# Fitting a minibinder to a Streptomyces acetyltransferase

A binding site that mixes greasy side chains, charged groups and exposed backbone poses an awkward chemical problem. Burying the hydrocarbon is favorable, but any polar group stripped of water along the way needs a new partner. The target here, a GNAT family N-acetyltransferase from Streptomyces, offered such a site to a 70-residue minibinder. All structures and outcomes below were computed, and none was checked by experiment.

Target sequence: MPLLDGVVEQDDPHELDLYLSNASPGNRFGTGLVAEADGQVIGFAAGAGIGLSLPGLQVSEEEIARRIALLDVIAVHPEHRRRGIGTVLRDAVLDHFRAAGHRLVMAKLAAGRPDLDPIYSRWGWTVGHTGAGLAVALGPDPVVLAEEPTTRVAWTALAPQVRVDPSMVPGALVVVGAFD

Starting binder: MSKFNEFSKEEIEEILDKLQDALEKYIEYIDERRKRRGEEPISEEERIKRLESLIELILEVLESGSGQII

The two are predicted to dock like this:
């Protein structure tokens, strides 16, 4: 049987027995998940509310972290790739973020990994251009998140009110609805 | 060739902090599950084997310079 075994009580090879790091007071909205098969770790995912301090904003750092999550890591061992394990890990991390109240999740994709774009697009995420970052409404003015020259931002909504508003700033696409 | 030098010190420390938290919770989860089944905690040898597999995966993440290795 070449199928991967999950670390679950029910022996479902695609149900991973995933471990959540809790959102304790000292560990804001974090999660760390492992996927196992046959007593071996075959995948890992980790993320948390985004750590962002923007002086002069009317939204606190803590409120930003409560609404916008960053998927820091999602990785699968080479021998186990393209068997749906990344999708299972993604689903589990997104479920955790959604339950914690996050409305938006983002990931940083390295410029040297163009192979990730079709994966994230197939997942229904929006993939931006290298170096551009993600513009998000935080009050009356947009803020650009994760503006790095060597990465692209992939993002998706976790709540139905999160959407792109092309009219907020002429010539720009701004994500609205992440904050009340 | 390792790409480890491409991460900033702050980025490496953040990754290691999240890894430490995940490793501790992972072992606790495994031991709690075995306790519910009336089993002993995993042996030190089994613990090391599982942690080595997790660390190997995370080193691949650091060497590639990408947190997205799927």
């Amino acid at each position: 049987m070449p199928l991967l075994d999950g670390v679950v009580e029910q022996d479902d090879p695609h149900e991973l027995d995933l471990y959540l790091s809790n959102a304790s007071p000292g560990n804001r909205f974090g999660t760390g998940l492992v996927a196992e098969a046959d007593g071996q770790v075959i995948g890992f995912a980790a993320g948390a509310g985004i750590g962002l301090s923007l002086p002069g904003l009317q939204v606190s750092e803590e409120e930003i972290a409560r609404r916008i999550a960053l998927l820091d890591v999602i990785a699968v061992h080479p021998e186990h790739r393209r068997r749906g394990i990344g999708t299972v890990l993604r689903d589990a991390v997104l479920d955790h973020f959604r339950a914690a109240g996050h409305r938006l999740v983002m990931a940083k994709l390295a410029a040297g990994r163009p192979d990730l774009d079709p994966i994230y697009s197939r997942w229904g995420w929006t993939v931006g251009h290298t170096g551009a970052g993600l513009a998000v409404a935080l009050g009356p003015d947009p803020v650009v998140l994760a503006e790095e020259p060597t990465t692209r931002v992939a993002w998706t909504a976790l709540a139905p009110q999160v959407r792109v508003d092309p009219s907020m700033v002429p010539g720009a696409l701004v994500v609205v609805g992440a904050f009340d | 060739m390792s790409k480890f030098n491409e991460f900033s010190k702050e980025e490496i420390e953040e990754i290691l902090d999240k890894l430490q938290d995940a490793l501790e919770k992972y072992i606790e989860y495994i031991d709690e599950r075995r306790k519910r089944r009336g089993e002993e905690p995993i042996s030190e040898e089994e613990r090391i084997k599982r942690l080595e597999s997790l660390i190997e995966l995370i080193l691949e993440v650091l060497e590639s310079g990408s947190g997205q290795i799927i």

The binder began with two helices against the target's strands. Its second helix covered target Val41 and Phe44, while its tail made backbone hydrogen bonds to target Ile74 and Val76. A script chose the substitutions, making each mutant from the best design so far.

## E14K and E56S

Binder Glu14, in the first helix, had no steady target contact, and Glu56, in the second, only grazed target His77. The mutant was predicted to bind about equally well and was set aside. Neither new side chain held a contact. The pose shifted, and binder Lys49 gained a hydrogen bond while Arg33 lost a salt bridge, changes that may have offset each other.

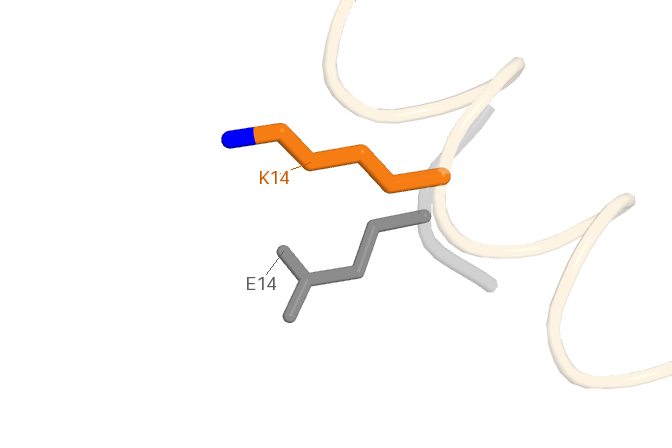
E14K, with no target residue near enough to draw and the old binder overlaid on the new pose; close-ups show old side chains in gray, new ones in orange and target residues in blue. The close-ups each come from a single predicted structure, whose polar contacts are dashed; some don't hold up in repeat predictions, and the text doesn't count them.

## Y29W

Binder Tyr29, in the first helix, rested on target Tyr19. Against the starting design, Y29W was probably an equally good binder by prediction, and it was not kept. Its pose was too uncertain to say where the larger ring went.

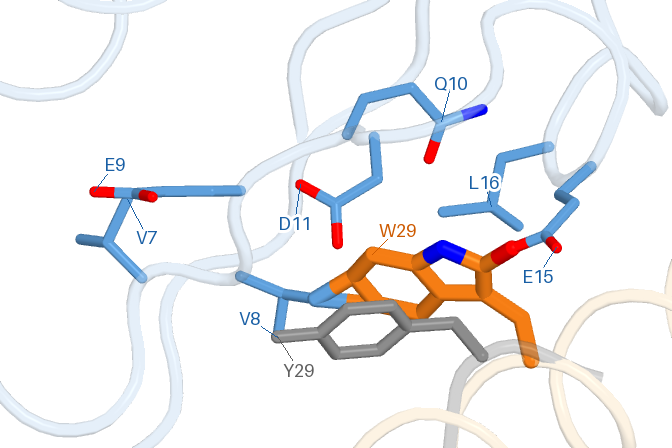
Y29W beside target Val7 through Asp11, Glu15 and Leu16.

## E60Q

Binder Glu60, in the second helix, formed a salt bridge with target Arg81. The predicted comparison was a tie, so glutamate stayed. Neutral Gln60 only brushed target Pro78 and Arg81, suggesting that this charge pair contributed little.

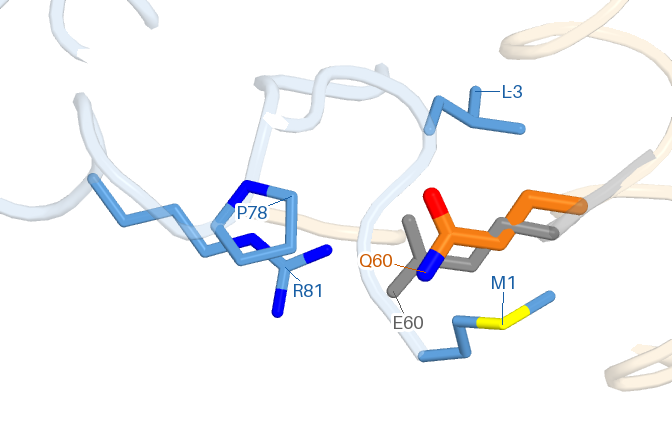
E60Q with target Met1, Leu3, Pro78 and Arg81.

## L19I

Binder Leu19, in the first helix, had no lasting hold on the target. L19I was expected to bind about as well and was dropped. Isoleucine made no steady contact either, so the altered branching apparently mattered little.

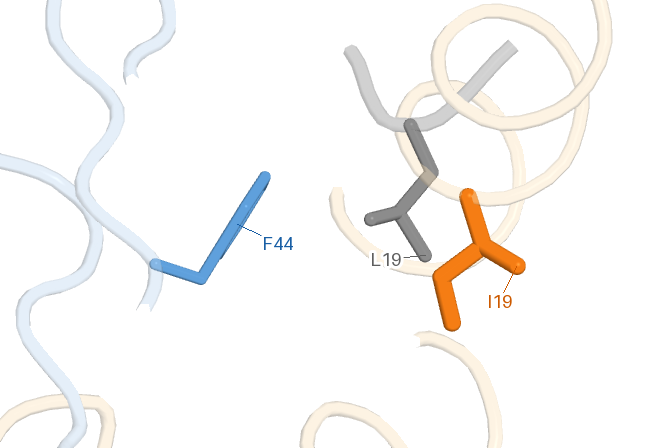
L19I near target Phe44.

## D21S

Binder Asp21 was another first-helix residue without a steady partner. The model rated D21S an equally good binder, and aspartate remained. The serine skimmed target Ser21, while binder Tyr29 and Val61 lost packing, with no evident net effect.

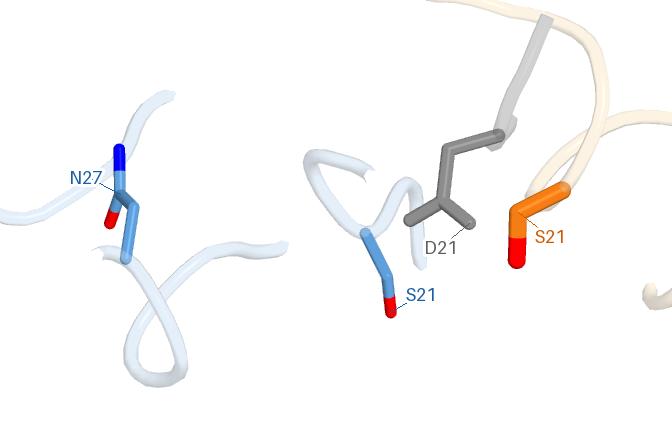
D21S with target Ser21 and Asn27.

## R50Q

Binder Arg50, in the second helix, paired with target Glu36 and lay against Gly39. Predicted binding came out level, and arginine was retained. Glutamine cannot form a salt bridge, but the mutant had no reliable pose to show whether anything compensated.

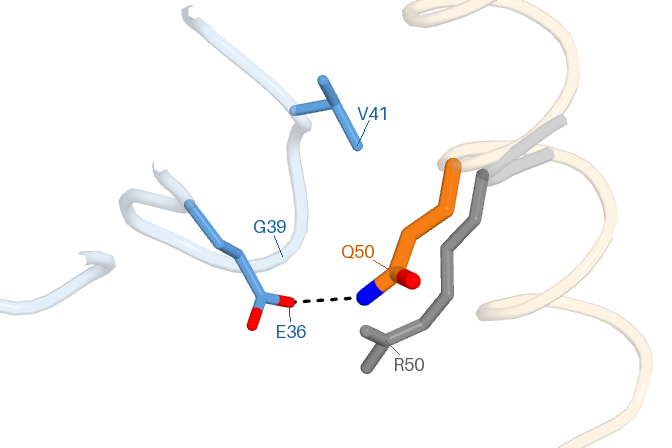
R50Q with target Glu36, Gly39 and Val41.

## L57I and I69N

Binder Leu57, in the second helix, touched target Gly43, Phe44 and Ala75 through His77. In the tail, binder Ile69 lay on target Ala75 and bonded through its backbone to Ile74 and Val76. This mutant was predicted to bind better and became the best design so far.

Ile57 settled against target Val41 through Gly43 and His77. Asn69 kept the old contacts and added hydrogen bonds to target Arg113 and, through its backbone, Arg81. Binder Glu56 also bonded to target His77. A polar amide plausibly suited the nearby arginines, although neither substitution was tested alone.

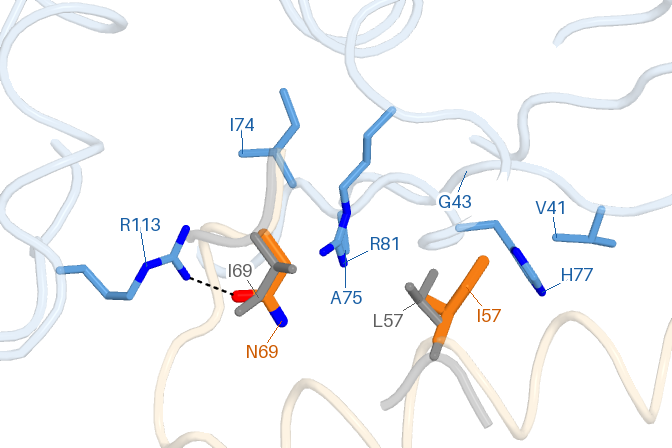
L57I and I69N among target Val41, Gly43, Ile74, Ala75, His77, Arg81 and Arg113.

## K25R and E56L

Binder Lys25, in the first helix, now lacked a steady contact, while Glu56 hydrogen-bonded to target His77. Versus the best design so far, the mutant was modelled as equally good and was not adopted. Arg25 reached target Ala23 and Leu56 leaned on His77, so packing may have made up for the lost bond.

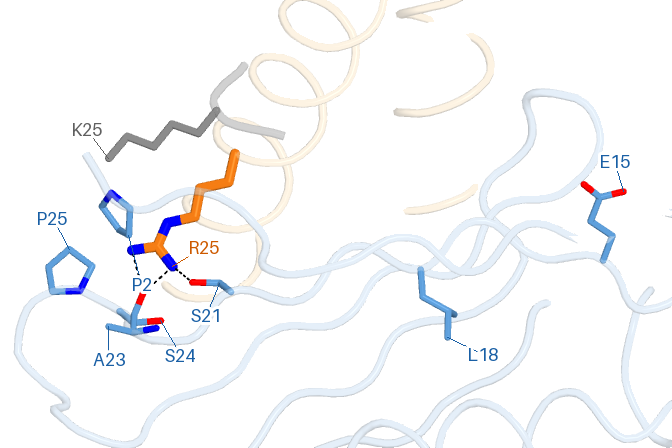
K25R near target Leu18, Ser21, Ala23, Ser24 and Pro25.

## R33N

Binder Arg33, in the first helix, now formed a salt bridge with target Glu36. The computed result was a draw, leaving arginine in place. The shorter Asn33 only grazed target Asp5, and binder Tyr26 packed against target Glu36 in a shifted pose. This salt bridge, too, seemed dispensable.

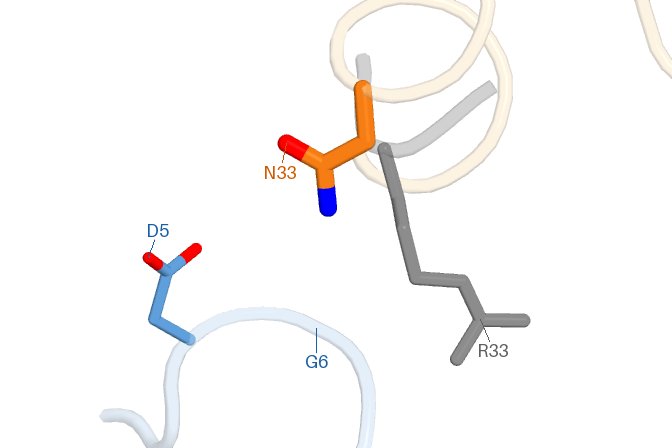
R33N near target Asp5 and Gly6, with the old binder overlaid on the new pose.

## G65T

Binder Gly65, in the loop leading into the tail, lightly touched target Ala110. G65T was predicted to bind far worse and was discarded. No trustworthy pose emerged, so contacts could not explain the drop. Glycine can adopt backbone angles that strain β-branched threonine, and the tail may have needed that freedom.

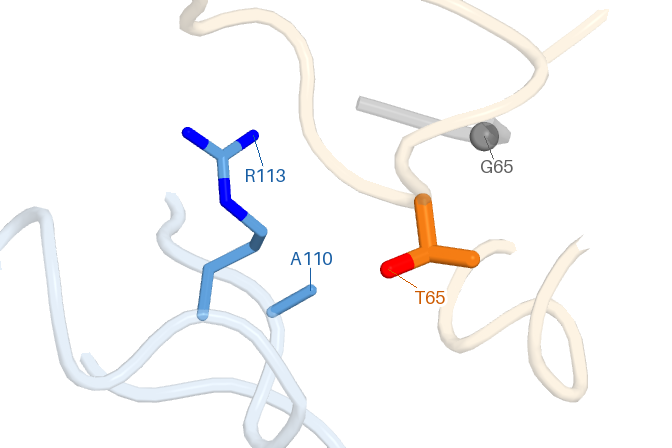
G65T with target Ala110 and Arg113.

## E56Y and I70D

Binder Glu56 bonded to target His77, and the terminal Ile70 nestled among target Ile74, Ile119, Tyr120 and Trp123. The mutant was the weaker predicted binder and was rejected. Its pose was uncertain. Placing a carboxylate in that hydrophobic pocket was a likely cost, though the tyrosine could have contributed.

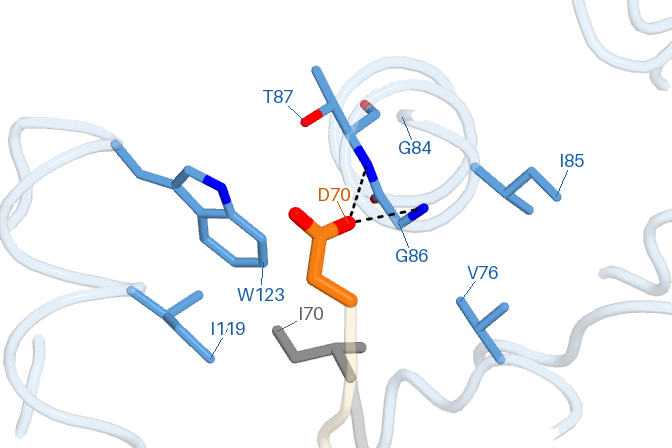
I70D near target Val76, Gly84 through Thr87, Ile119 and Trp123.

## A22M

Binder Ala22, in the first helix, made no steady target contact. The predicted advantage went to A22M, which became the best design so far. Met22 reached target Gly32, Val34 and Phe44, probably covering nonpolar surface that alanine was too short to reach. The pose also shifted, adding packing by binder Phe7, Ile15 and Val61.

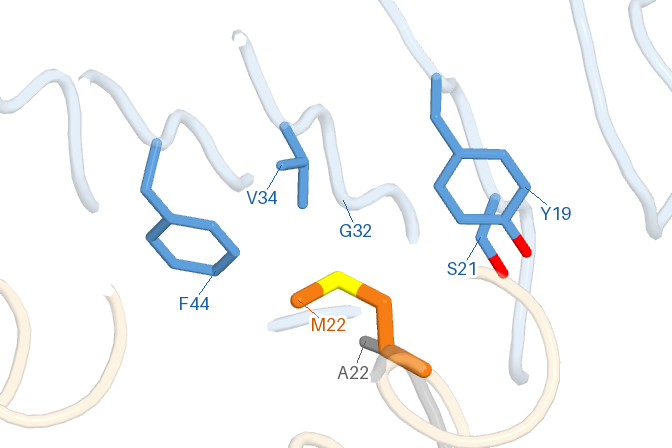
A22M with target Tyr19, Ser21, Gly32, Val34 and Phe44, and the old binder overlaid on the new pose.

## E60D and I70M

Binder Glu60 paired with target Arg81, and Ile70 occupied its hydrophobic pocket. The mutant was expected to bind about equally and was not carried forward. Asp60 kept the salt bridge and touched target Pro78, while Met70 lay against target Ile74, Val76, Tyr120 and Trp123. Preserving each side chain's character apparently sufficed, despite some packing lost elsewhere.

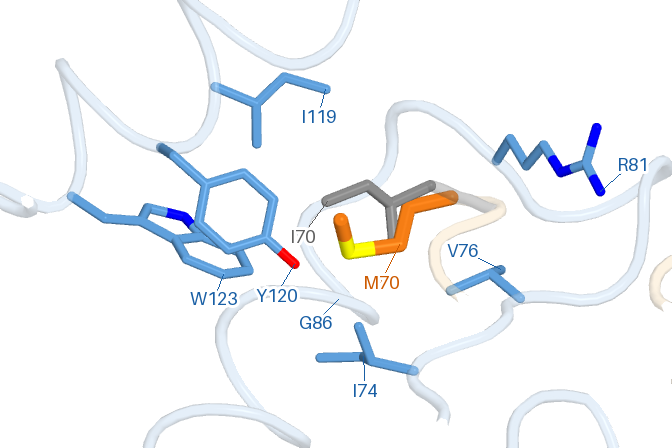
I70M with target Ile74, Val76, Arg81, Ile119, Tyr120 and Trp123.

## L54F

Binder Leu54, in the second helix, sat on target Val41 and Phe44. L54F was the stronger predicted binder and took over as the best design so far. Phe54 had the same partners, but its broad ring may have covered them more fully. Binder Ile57 also reached target Phe44, while Glu60 lost its salt bridge.

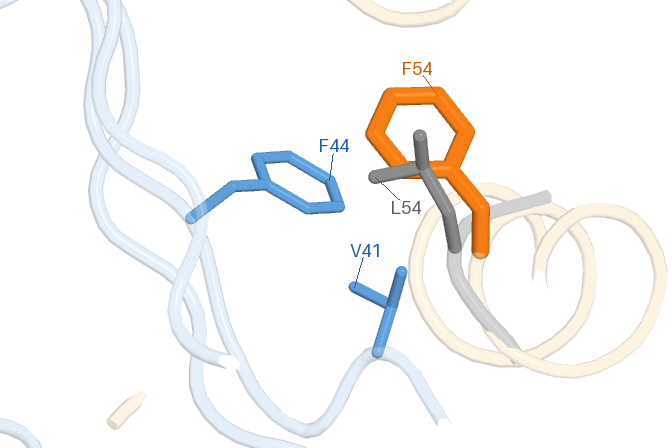
L54F with target Val41 and Phe44.

## E60F and G67K

Binder Glu60 now rested on target Pro78, and Gly67, in the tail, made a backbone hydrogen bond to target Ile74. The prediction favored the mutant, and both substitutions were carried forward.

Phe60 packed against target His77 and Pro78, whose rings could suit an aromatic neighbor. Lys67 kept the backbone bond, lay along target Asp72 and Val73, and formed a salt bridge with Asp72. Binder Asn5 also engaged the target loop from Ala110 to Gly112. Either substitution, or both, could have supplied the gain.

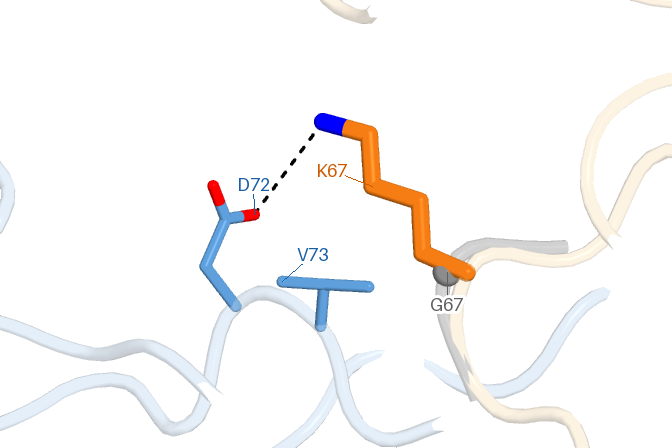
G67K with target Asp72 and Val73.

## M22Y and R50L

Binder Met22 touched target Gly32 and Phe44, while Arg50 paired with target Glu36 and lay on Gly39. The mutant was predicted to bind worse and was dropped. Tyr22 left target Phe44 for a patch including Ser21, Ser24 and Thr31, bonding to the Thr31 backbone. Leu50 touched target Gly39 and Gln40 without a salt bridge, and binder Asn5 lost contacts. The earlier R50Q tie tentatively pointed to the tyrosine, but leucine was not tested alone.

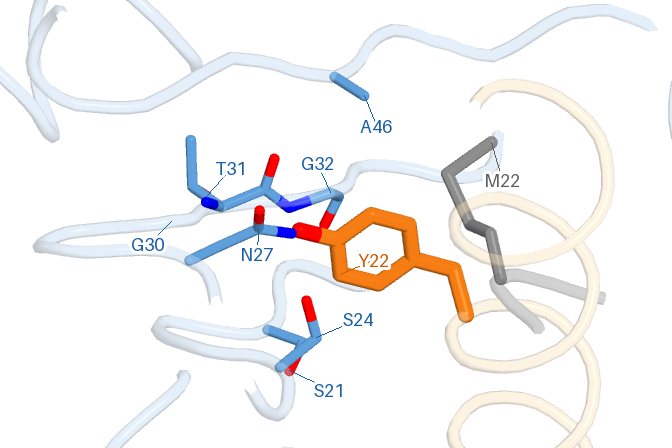
M22Y near target Ser21, Ser24, Asn27, Thr31, Gly32 and Ala46.

## L19Y and Y26M

In the first helix, binder Leu19 now touched target Phe44, while Tyr26 covered target Tyr19, Val34 and Val41 and hydrogen-bonded to Glu36. Versus the best design so far, the mutant was modelled as weaker and was not kept. The binder's new Tyr19 touched target Phe44 and Val73. Met26 retained the packing partners but lacked a hydroxyl for Glu36, and binder Asn5 released the target loop. Those losses may have outweighed the added packing.

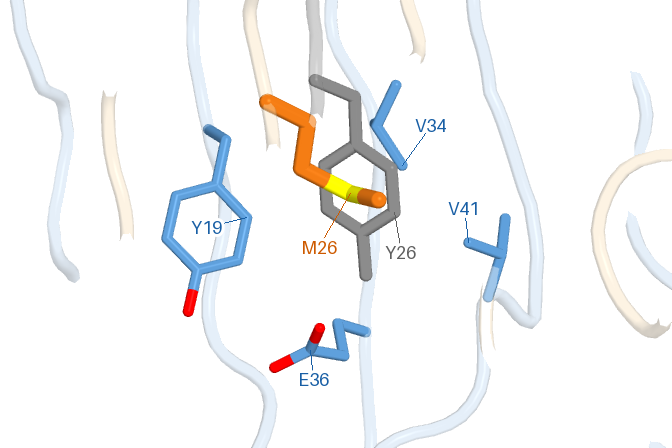
Y26M with target Tyr19, Val34, Glu36 and Val41.

## What the predictions favored

The overall best design carried A22M, L54F, L57I, E60F, G67K and I69N. It was predicted to bind far better than the start, with a confidently modelled interface.

Final binder: MSKFNEFSKEEIEEILDKLQDMLEKYIEYIDERRKRRGEEPISEEERIKRLESFIEIILFVLESGSKQNI

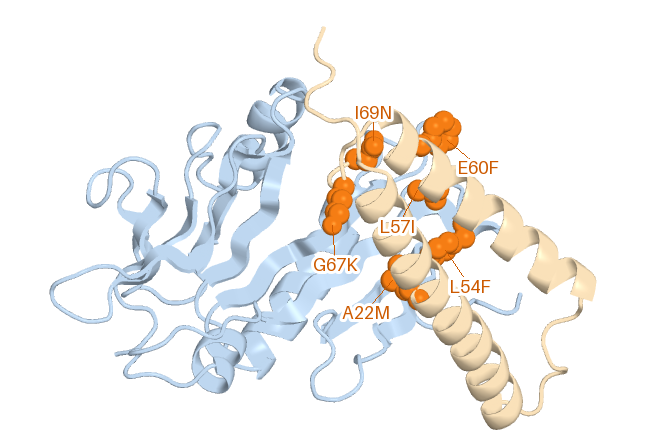
The final complex, with the target in pale blue, the binder in pale orange and side chains that differ from the start as orange spheres.

The predictions favored hydrophobic coverage of the target strands around Val41 and Phe44. Methionine at binder position 22 and phenylalanine at 54 had the clearest support, since each was introduced alone. Binder Ile57 and Tyr26 extended that coverage, with the tyrosine also bonding to target Glu36, and Phe60 covered target His77 and Pro78.

In the tail, the favored design paired its backbone with target Ile74 and Val76, placed Lys67 by target Asp72 and Asn69 by target Arg81, and filled the pocket at target Tyr120 and Trp123 with a hydrophobic residue 70. These side-chain preferences rested on paired substitutions. The salt bridges from binder positions 33 and 60 appeared expendable.

Above all, the predictions favored keeping binder Gly65 over threonine. More tentatively, they argued against a charge at binder position 70, tyrosine at 22, and removing the hydroxyl at 26.